Q: The target is 7,8-dihydroneopterin aldolase from Candidatus Glassbacteria.

Target sequence: MDRLTLSGMKFYSHSGLFSFEKDVGQLFEIDVDCYVDLAKAARTDKVGDTVNYPLLFQAVKKIMEHSSFNLMERLAGEIAETALRDFPIRKITVRCRKPRVPVKGFIDYAEVEICREK

Starting minibinder: MTEQERRFRRLIYAGLRDAGYNAEAVFAAPRLKESEAEILALFAIGYAQRQGIELSEDEEDEVEDVARYLVRNR

Predicted complex (target, then binder):
Amino acid sequence: MDRLTLSGMKFYSHSGLFSFEKDVGQLFEIDVDCYVDLAKAARTDKVGDTVNYPLLFQAVKKIMEHSSFNLMERLAGEIAETALRDFPIRKITVRCRKPRVPVKGFIDYAEVEICREK
Amino acid sequence: MTEQERRFRRLIYAGLRDAGYNAEAVFAAPRLKESEAEILALFAIGYAQRQGIELSEDEEDEVEDVARYLVRNR
């Protein structure tokens, strides 16, 4: 299945379990893998025949910047549901990462990956 | 504050900055709770470990005490 990906998108969101995270915001990283048949766009060379990724980026940005959820799962789920509703995407994978977590030990990031289909 | 306490304060700020926060804004946050001092300390301790700084369990407790002091006296 063909795929269009927006990767490494960075946003401040006032989401998080802790009250100070909701006040000041924190950095999240987002990847979106959109599974969609790209054969028509590859033939026609028309933007109307593919996923408008600038608009998809803005939809993700709006969710990240205007939401105050507790969990990364909720953020990723909202992105997935919105993308499937508003864009011609059959299946989507959303990865949401916190680059640092408050734990003892060696860890690079915490990530949730949510997969949704129409 | 003692010199060690100032060192731990610097570690707390560095840990928050490494985690992507504006550390000054965290301590200015109107809803920051004293009970969240443990979380602030964990960012510092995790940062210290990544920098190769070994903290004893007593020193980790001191980092949390310093975080609690900073929240209380902000």
């Amino acid at each position: 299945m063909d795929r269009l990906t927006l990767s490494g998108m960075k946003f401040y969101s006032h989401s998080g379990l802790f009250s100070f995270e909701k006040d000041v915001g924190q950095l999240f990283e987002i990847d979106v893998d959109c599974y969609v048949d790209l054969a028509k766009a590859a033939r026609t060379d028309k933007v109307g025949d593919t996923v408008n990724y600038p608009l998809l980026f803005q939809a993700v940005k709006k969710i990240m910047e205007h939401s105050s959820f507790n969990l990364m799962e909720r953020l990723a789920g909202e992105i997935a549901e919105t993308a499937l509703r508003d864009f011609p995407i059959r299946k989507i994978t959303v990865r949401c990462r916190k680059p640092r977590v408050p734990v003892k030990g060696f860890i690079d990031y915490a990530e949730v990956e949510i997969c949704r289909e129409k | 504050m003692t010199e060690q306490e100032r060192r731990f304060r610097r570690l707390i700020y560095a840990g928050l900055r490494d985690a992507g926060y504006n550390a000054e804004a965290v301590f200015a946050a109107p809803r920051l709770k004293e009970s969240e001092a443990e979380i602030l300390a964990l960012f510092a301790i995790g940062y210290a470990q990544r920098q190769g700084i070994e903290l004893s369990e007593d020193e980790e407790d001191e980092v949390e005490d310093v975080a609690r002091y900073l929240v209380r006296n902000r």

A: All structures and changes in binding here are computed, not measured.

Q: How does a variant with binder Ala29 to Ile and Phe43 to Tyr compare with the start?

A: It is predicted to bind more tightly and becomes the working design. In a binder loop, Ile29 keeps alanine's contacts with target Phe20 and Asp23 and also reaches Ser19. On helix 3, Tyr43 stays against target Pro102 but trades Arg100 and Val101 for Phe20. Better cover of that aromatic ring may outweigh hydrogen bonds lost elsewhere, though neither substitution can be credited alone.

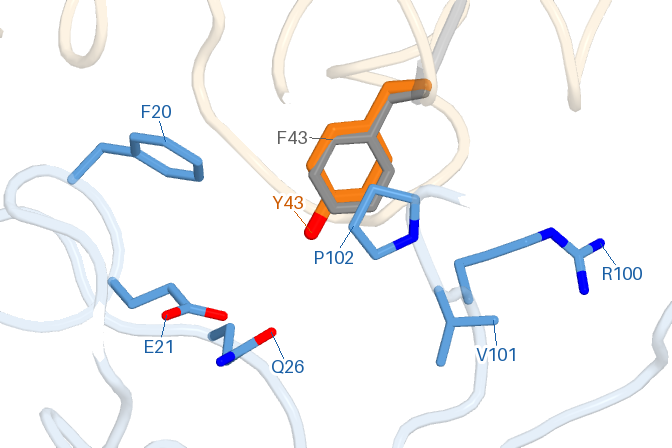
Phe43 to Tyr near target Phe20, Arg100 and Pro102, with the old side chain gray, the new one orange and target residues blue. Only one of the repeated predictions is pictured each time, with dashes for its possible hydrogen bonds; some don't hold up in repeat predictions, and the text doesn't count them.

Q: Would Ile39 to Ala, Leu42 to Trp and Gln49 to Asn, all on binder helix 3, leave binding unaffected?

A: No, predicted binding rises, and all three carry forward. Ala39 still meets target Phe18, Phe20 and Pro102. Trp42 extends leucine's contact with Pro102 to Val103 and Lys104, while Asn49 keeps Phe106 but loses a hydrogen bond to the Gly105 backbone. The broad tryptophan ring plausibly helps by covering more of this target loop.

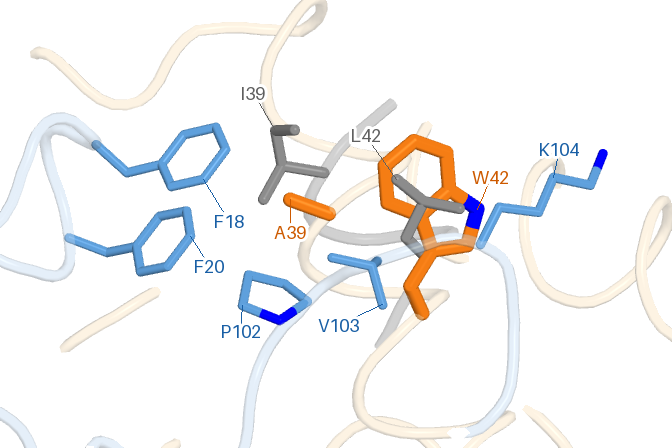
Ile39 to Ala and Leu42 to Trp beside target Phe18, Phe20 and Pro102 through Lys104.

Q: Does the variant with binder Tyr43 to Asn and Glu64 to Asp retain less affinity than the working design?

A: Yes, far less is predicted, and it is dropped. Tyr43 lies against target Phe20, Arg100 and Pro102, and Glu64, on helix 4, forms a salt bridge with Lys104. The shorter replacements may fall short of these partners, but the variant has no reliable docked position to confirm that.

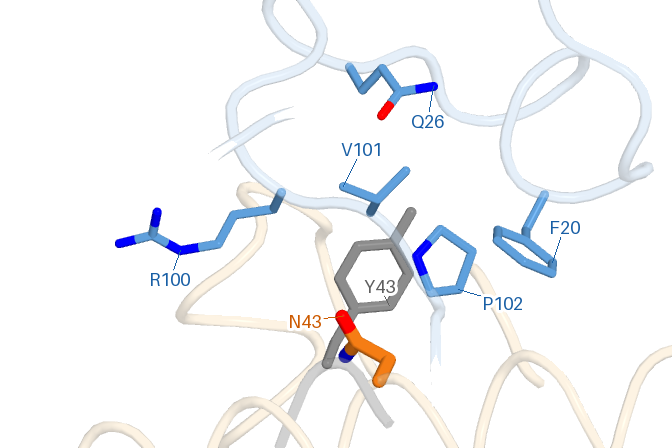
Tyr43 to Asn near target Phe20, Arg100 and Pro102.

Q: Do binder Tyr43 to Gln and Glu64 to Ile make a better or a worse binder?

A: A worse one in the prediction, so the working design stands. Gln43 keeps target Arg100 and Pro102 and hydrogen-bonds to the Arg100 backbone, but loses Phe20. Ile64 cannot form the salt bridge and finds no lasting partner. Both variants are consistent with a preference for a ring at 43, though both also alter 64.

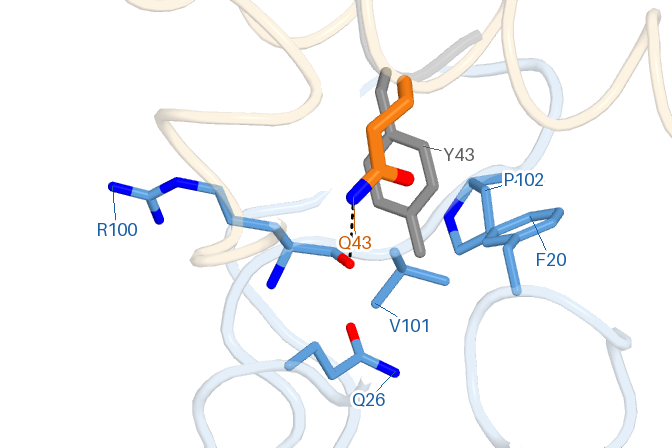
Tyr43 to Gln with target Phe20, Arg100 and Pro102.

Q: How does binder Gly20 to Ser compare with the working design?

A: It is predicted to bind much more tightly and becomes the working design. The glycine, in the loop after helix 1, only grazes the target. Serine rests against target Tyr12 and Leu27, hydrogen-bonding to Tyr12 through its own backbone and also to the backbone of Leu27. Its small hydroxyl side chain probably anchors a flexible loop to the target's strands.

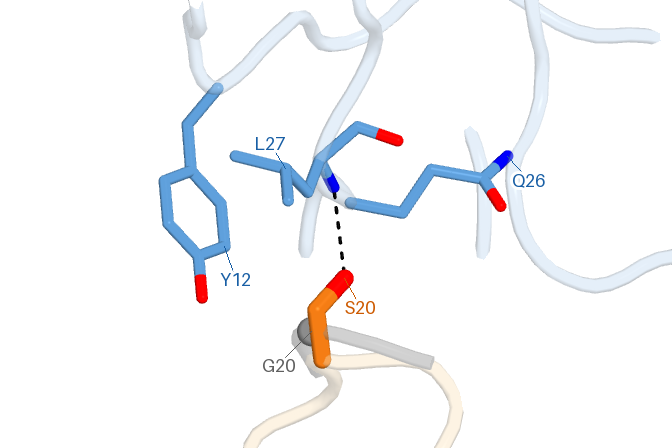
Gly20 to Ser beside target Tyr12, Gln26 and Leu27.

Q: Is binding unaffected by binder Asn22 to Tyr with Glu36 to Ser?

A: No, predicted binding drops sharply, and neither is kept. Loop residue Asn22 only brushes target Val24. Glu36, on helix 3, touches target Phe18, Ser19 and Phe20 and hydrogen-bonds to Ser19's side chain and backbone. Serine may be too short for this, or tyrosine too bulky at 22; no dependable complex emerges to tell which.

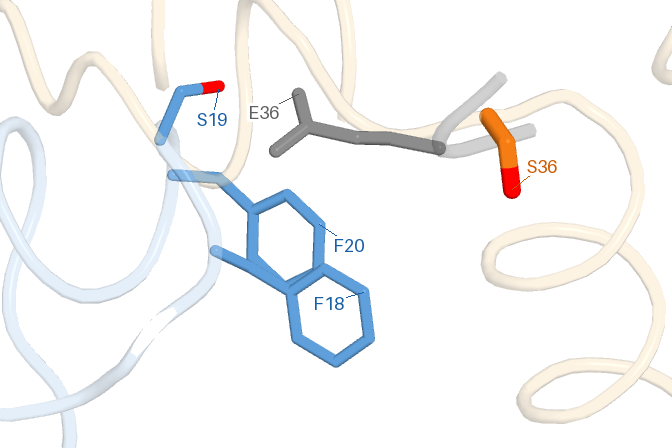
Glu36 to Ser near target Phe18, Ser19 and Phe20, with the variant laid onto the earlier design's pose.

Q: Does binder Tyr21 to Ser retain less affinity?

A: Yes, much less by prediction, and tyrosine stays. Its ring reaches from the loop across target Phe20, Glu21, Val24, Gly25 and Gln26, with a hydrogen bond to Gln26. Serine touches only Tyr12. The binder shifts, gaining backbone hydrogen bonds but losing Ser20's hold on target Leu27, which suggests that the ring also positions its neighbours.

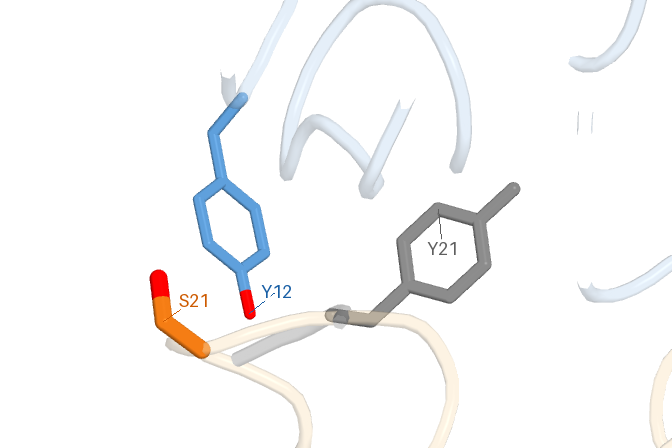
Tyr21 to Ser beside target Tyr12, with the old binder laid onto the new pose.

Q: Is the binder better or worse with Arg31 to Gln and Ala39 to Val?

A: Worse, as modelled, and both are set aside. Loop residue Arg31 touches target Ser19 and forms a salt bridge with Asp23, whereas neutral glutamine hardly reaches either. Val39 meets the same target Phe18, Phe20 and Pro102 as alanine. The lost charge pair is the visible explanation, though valine may contribute.

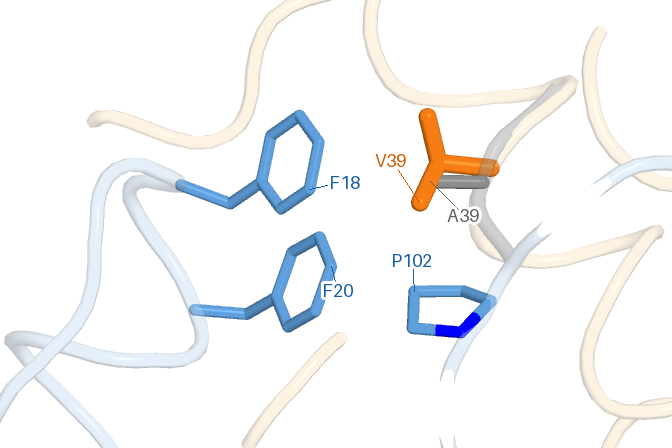
Ala39 to Val among target Phe18, Phe20 and Pro102.

Q: How does the variant with binder Tyr21 to Pro and Asn49 to Ala bind?

A: Much more weakly than the working design, the prediction says, so it is discarded. Ala49 keeps target Phe106. Pro21, like serine before it, gives up tyrosine's whole patch for Tyr12, and binder Ser20 again loses Leu27. The repeated pattern points to the missing aromatic ring.

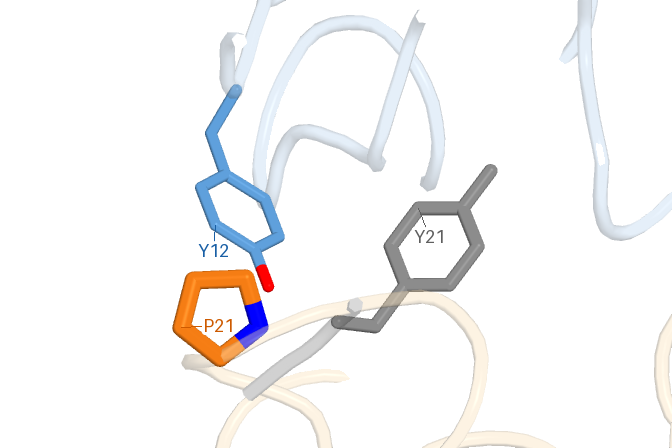
Tyr21 to Pro beside target Tyr12, with the old binder laid onto the new pose.

Q: Would binder Arg31 to Ile, Glu36 to Lys and Arg50 to Tyr leave binding unchanged?

A: No, computed binding falls steeply, and none is adopted. Tyrosine would relieve the like-charge pairing of Arg50, on helix 3, with target Arg100. But Ile31 cannot form a salt bridge with Asp23, and Lys36 cannot accept hydrogen bonds from Ser19. With no credible binding arrangement, these explanations remain inferences.

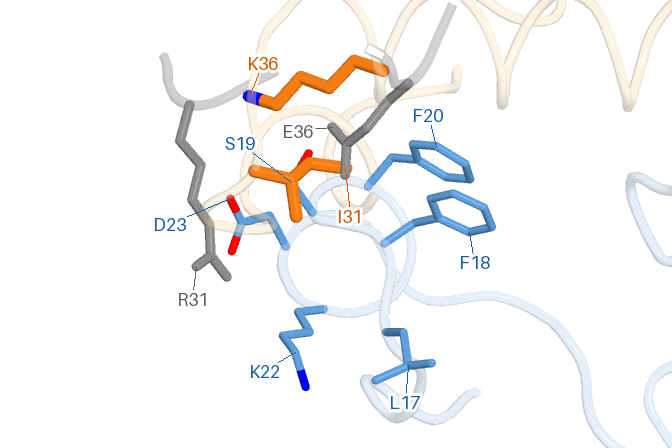
Arg31 to Ile and Glu36 to Lys near target Ser19, Phe20 and Asp23, with the variant laid onto the earlier design's pose.

Q: Does the variant with binder Ile29 to Ser, Arg31 to Ser and Trp42 to Glu hold less affinity?

A: Yes, it is expected to hold less, and the working design remains. Both serines hydrogen-bond to target Asp23, but position 29 loses Ser19 and Phe20, and 31 loses its salt bridge. Glu42 touches the same Pro102, Val103 and Lys104 as tryptophan, with less nonpolar surface. The new polar contacts, including binder Glu60 pairing with Lys104, apparently do not compensate.

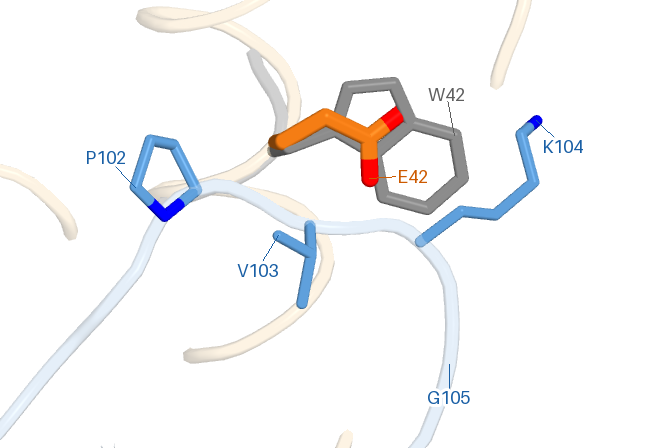
Trp42 to Glu along target Pro102, Val103 and Lys104.

Q: Do Ala19 to Arg and Tyr21 to Phe improve or worsen the binder?

A: They worsen predicted binding greatly and are not kept. Ala19, on helix 1, touches target Arg100; arginine adds contacts with Gln26 and Pro99 and hydrogen bonds to Gln26 and the backbones of Leu27 and Pro99. Phe21 preserves tyrosine's packing but loses its hydrogen bond to Gln26. The contacts alone hardly explain so large a fall; the missing hydroxyl or a positive charge beside Arg100 could matter.

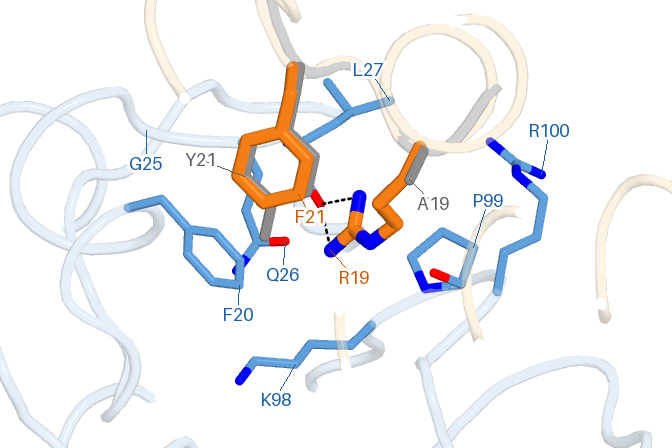
Tyr21 to Phe and Ala19 to Arg near target Phe20, Gln26, Pro99 and Arg100.

Q: How does binder Glu36 to Ile compare with the working design?

A: Its predicted binding is far weaker, so glutamate stays. The variant finds no convincing fit on the target. Isoleucine might suit target Phe18 and Phe20, but it cannot make glutamate's hydrogen bonds to Ser19. This lone substitution shows that the predictions depend heavily on position 36.

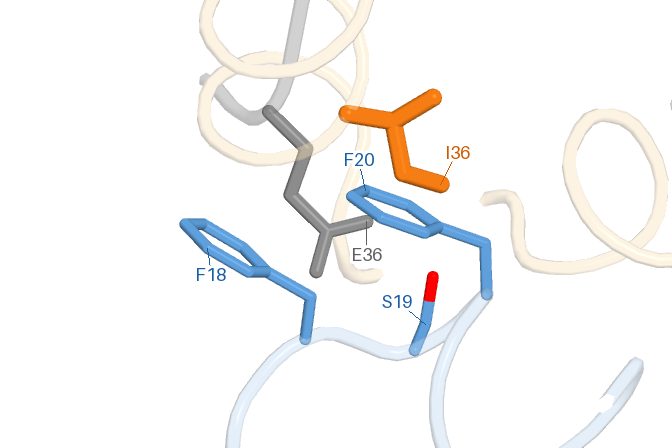
Glu36 to Ile near target Phe18, Ser19 and Phe20, with the variant laid onto the earlier design's pose.

Q: Is it true that binder Glu36 to Gln with Ile45 to Val leaves binding unaffected?

A: No, modelled binding drops, and both are rejected. Gln36 keeps target Phe18, Phe20 and a hydrogen bond to Ser19, but loses the one to its backbone. Val45, on helix 3, still touches target Phe106. Glutamine seems only a partial stand-in for a carboxylate, although the smaller valine may share the cost.

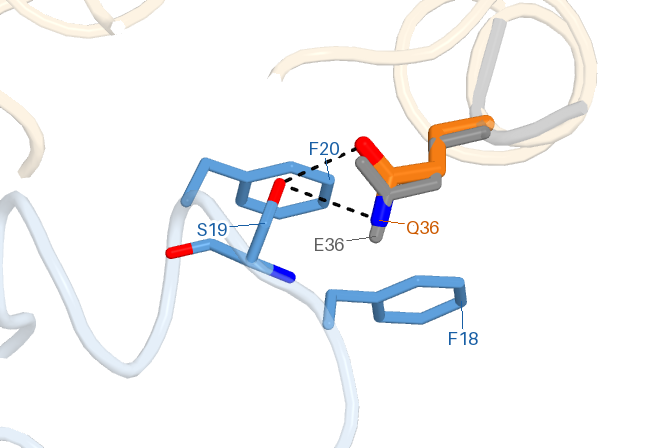
Glu36 to Gln beside target Phe18, Ser19 and Phe20.

Q: Does the variant with binder Ala19 to Leu and Ile29 to Leu retain less affinity?

A: Yes, far less in the model, and it is not carried forward. Leu19 still touches target Arg100, while Leu29 keeps Phe20 and Asp23 but loses Ser19. Binder Tyr43 gains hydrogen bonds, yet Ser20 comes away from target Leu27. Extra bulk at 19 may disturb that neighbouring anchor.

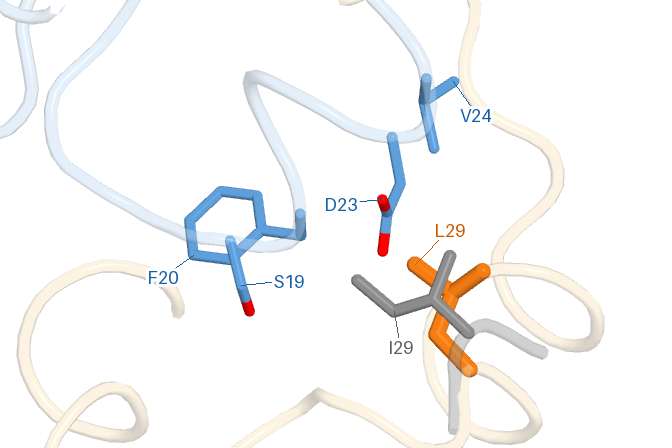
Ile29 to Leu near target Ser19, Phe20 and Asp23.

Q: Is the binder better or worse with Ala25 to Arg, Glu36 to Tyr and Arg50 to Glu?

A: Much worse by prediction, leaving the working design in place. Glu50 could in principle attract target Arg100. However, arginine may crowd the spot where Ala25, on helix 2, meets target Val24, and tyrosine removes the carboxylate facing Ser19. The variant's placement is too uncertain to separate these effects.

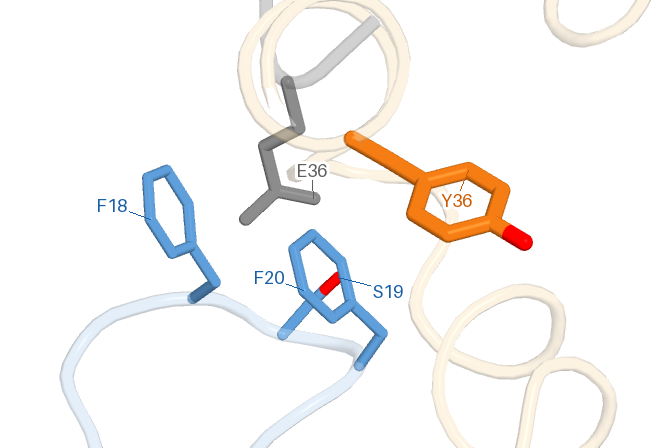
Glu36 to Tyr near target Phe18, Ser19 and Phe20, with the variant laid onto the earlier design's pose.

Q: How does binder Leu40 to Lys compare with the working design?

A: It is predicted to bind far more weakly, and leucine is retained. Leu40, on helix 3, sits against target Phe20, and with lysine no trustworthy complex forms. Placing a charge among the nonpolar side chains around that ring is probably costly.

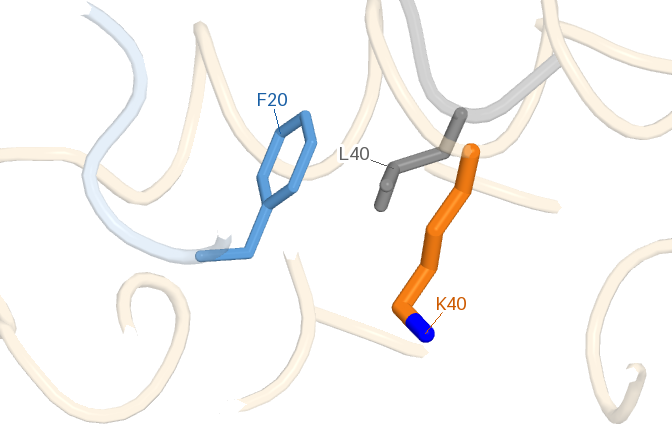
Leu40 to Lys near target Phe20, with the variant laid onto the earlier design's pose.

Q: Would binder Ile29 to His, Arg31 to His and Glu36 to Leu leave binding unaffected?

A: No, a large drop is predicted, and none is kept. His29 preserves isoleucine's contacts, but His31 loses the salt bridge to target Asp23. Leu36 keeps Phe18 and Phe20 without hydrogen-bonding to Ser19. Binder Leu40 and Tyr43 also leave Phe20, suggesting that the polar anchors help seat the nonpolar ones.

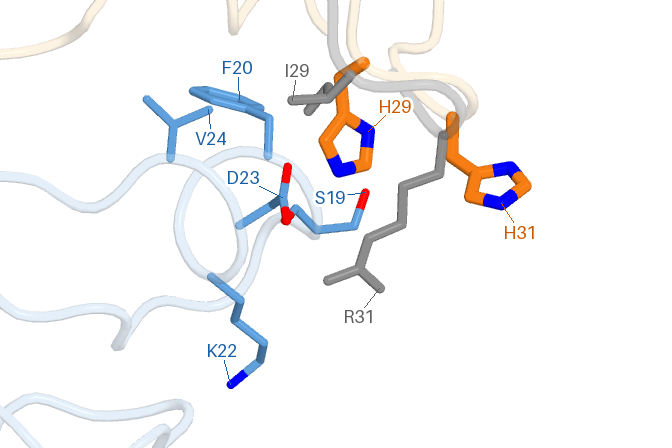
Ile29 to His and Arg31 to His near target Ser19, Phe20 and Asp23.

Q: Which design is best overall?

A: The one combining Gly20 to Ser, Ala29 to Ile, Ile39 to Ala, Leu42 to Trp, Phe43 to Tyr and Gln49 to Asn. It is predicted to bind far better than the start, with a confidently modelled interface.

Final sequence: MTEQERRFRRLIYAGLRDASYNAEAVFAIPRLKESEAEALAWYAIGYANRQGIELSEDEEDEVEDVARYLVRNR

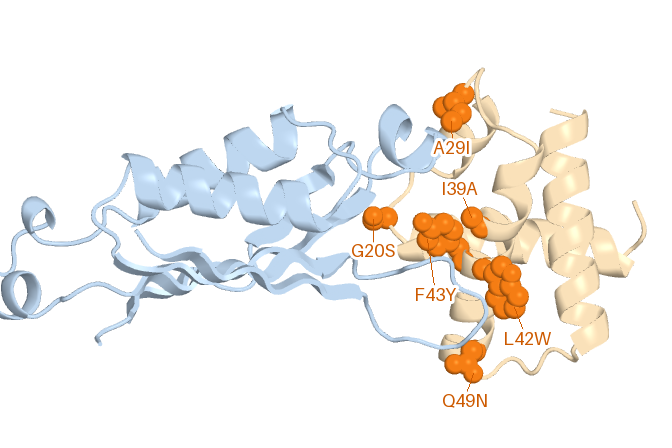
The whole final complex, with the target pale blue, the binder pale orange and side chains that differ from the start as orange spheres.

Q: What does this target want from a binder?

A: The predictions favor nonpolar and aromatic cover around target Phe20, supplied by binder Tyr21, Val26, Ile29, Ala39, Leu40 and Tyr43. Around it they favor well-placed polar groups: binder Ser20 against target Tyr12 and Leu27, the Tyr21 hydroxyl at Gln26, and Glu36 at Ser19. Single substitutions support serine at 20, tyrosine at 21, glutamate at 36 and leucine at 40 most directly.

Combined substitutions suggest, less firmly, a positive residue at binder 31 for target Asp23, a broad ring at 42 along Pro102 to Lys104, an aromatic at 43 and a small residue at 19.

The predictions disfavor removing the ring at 21, putting lysine at 40 and replacing Glu36, since every variant that does so fares worse. New hydrogen bonds are a poor trade when they come with the loss of these anchors.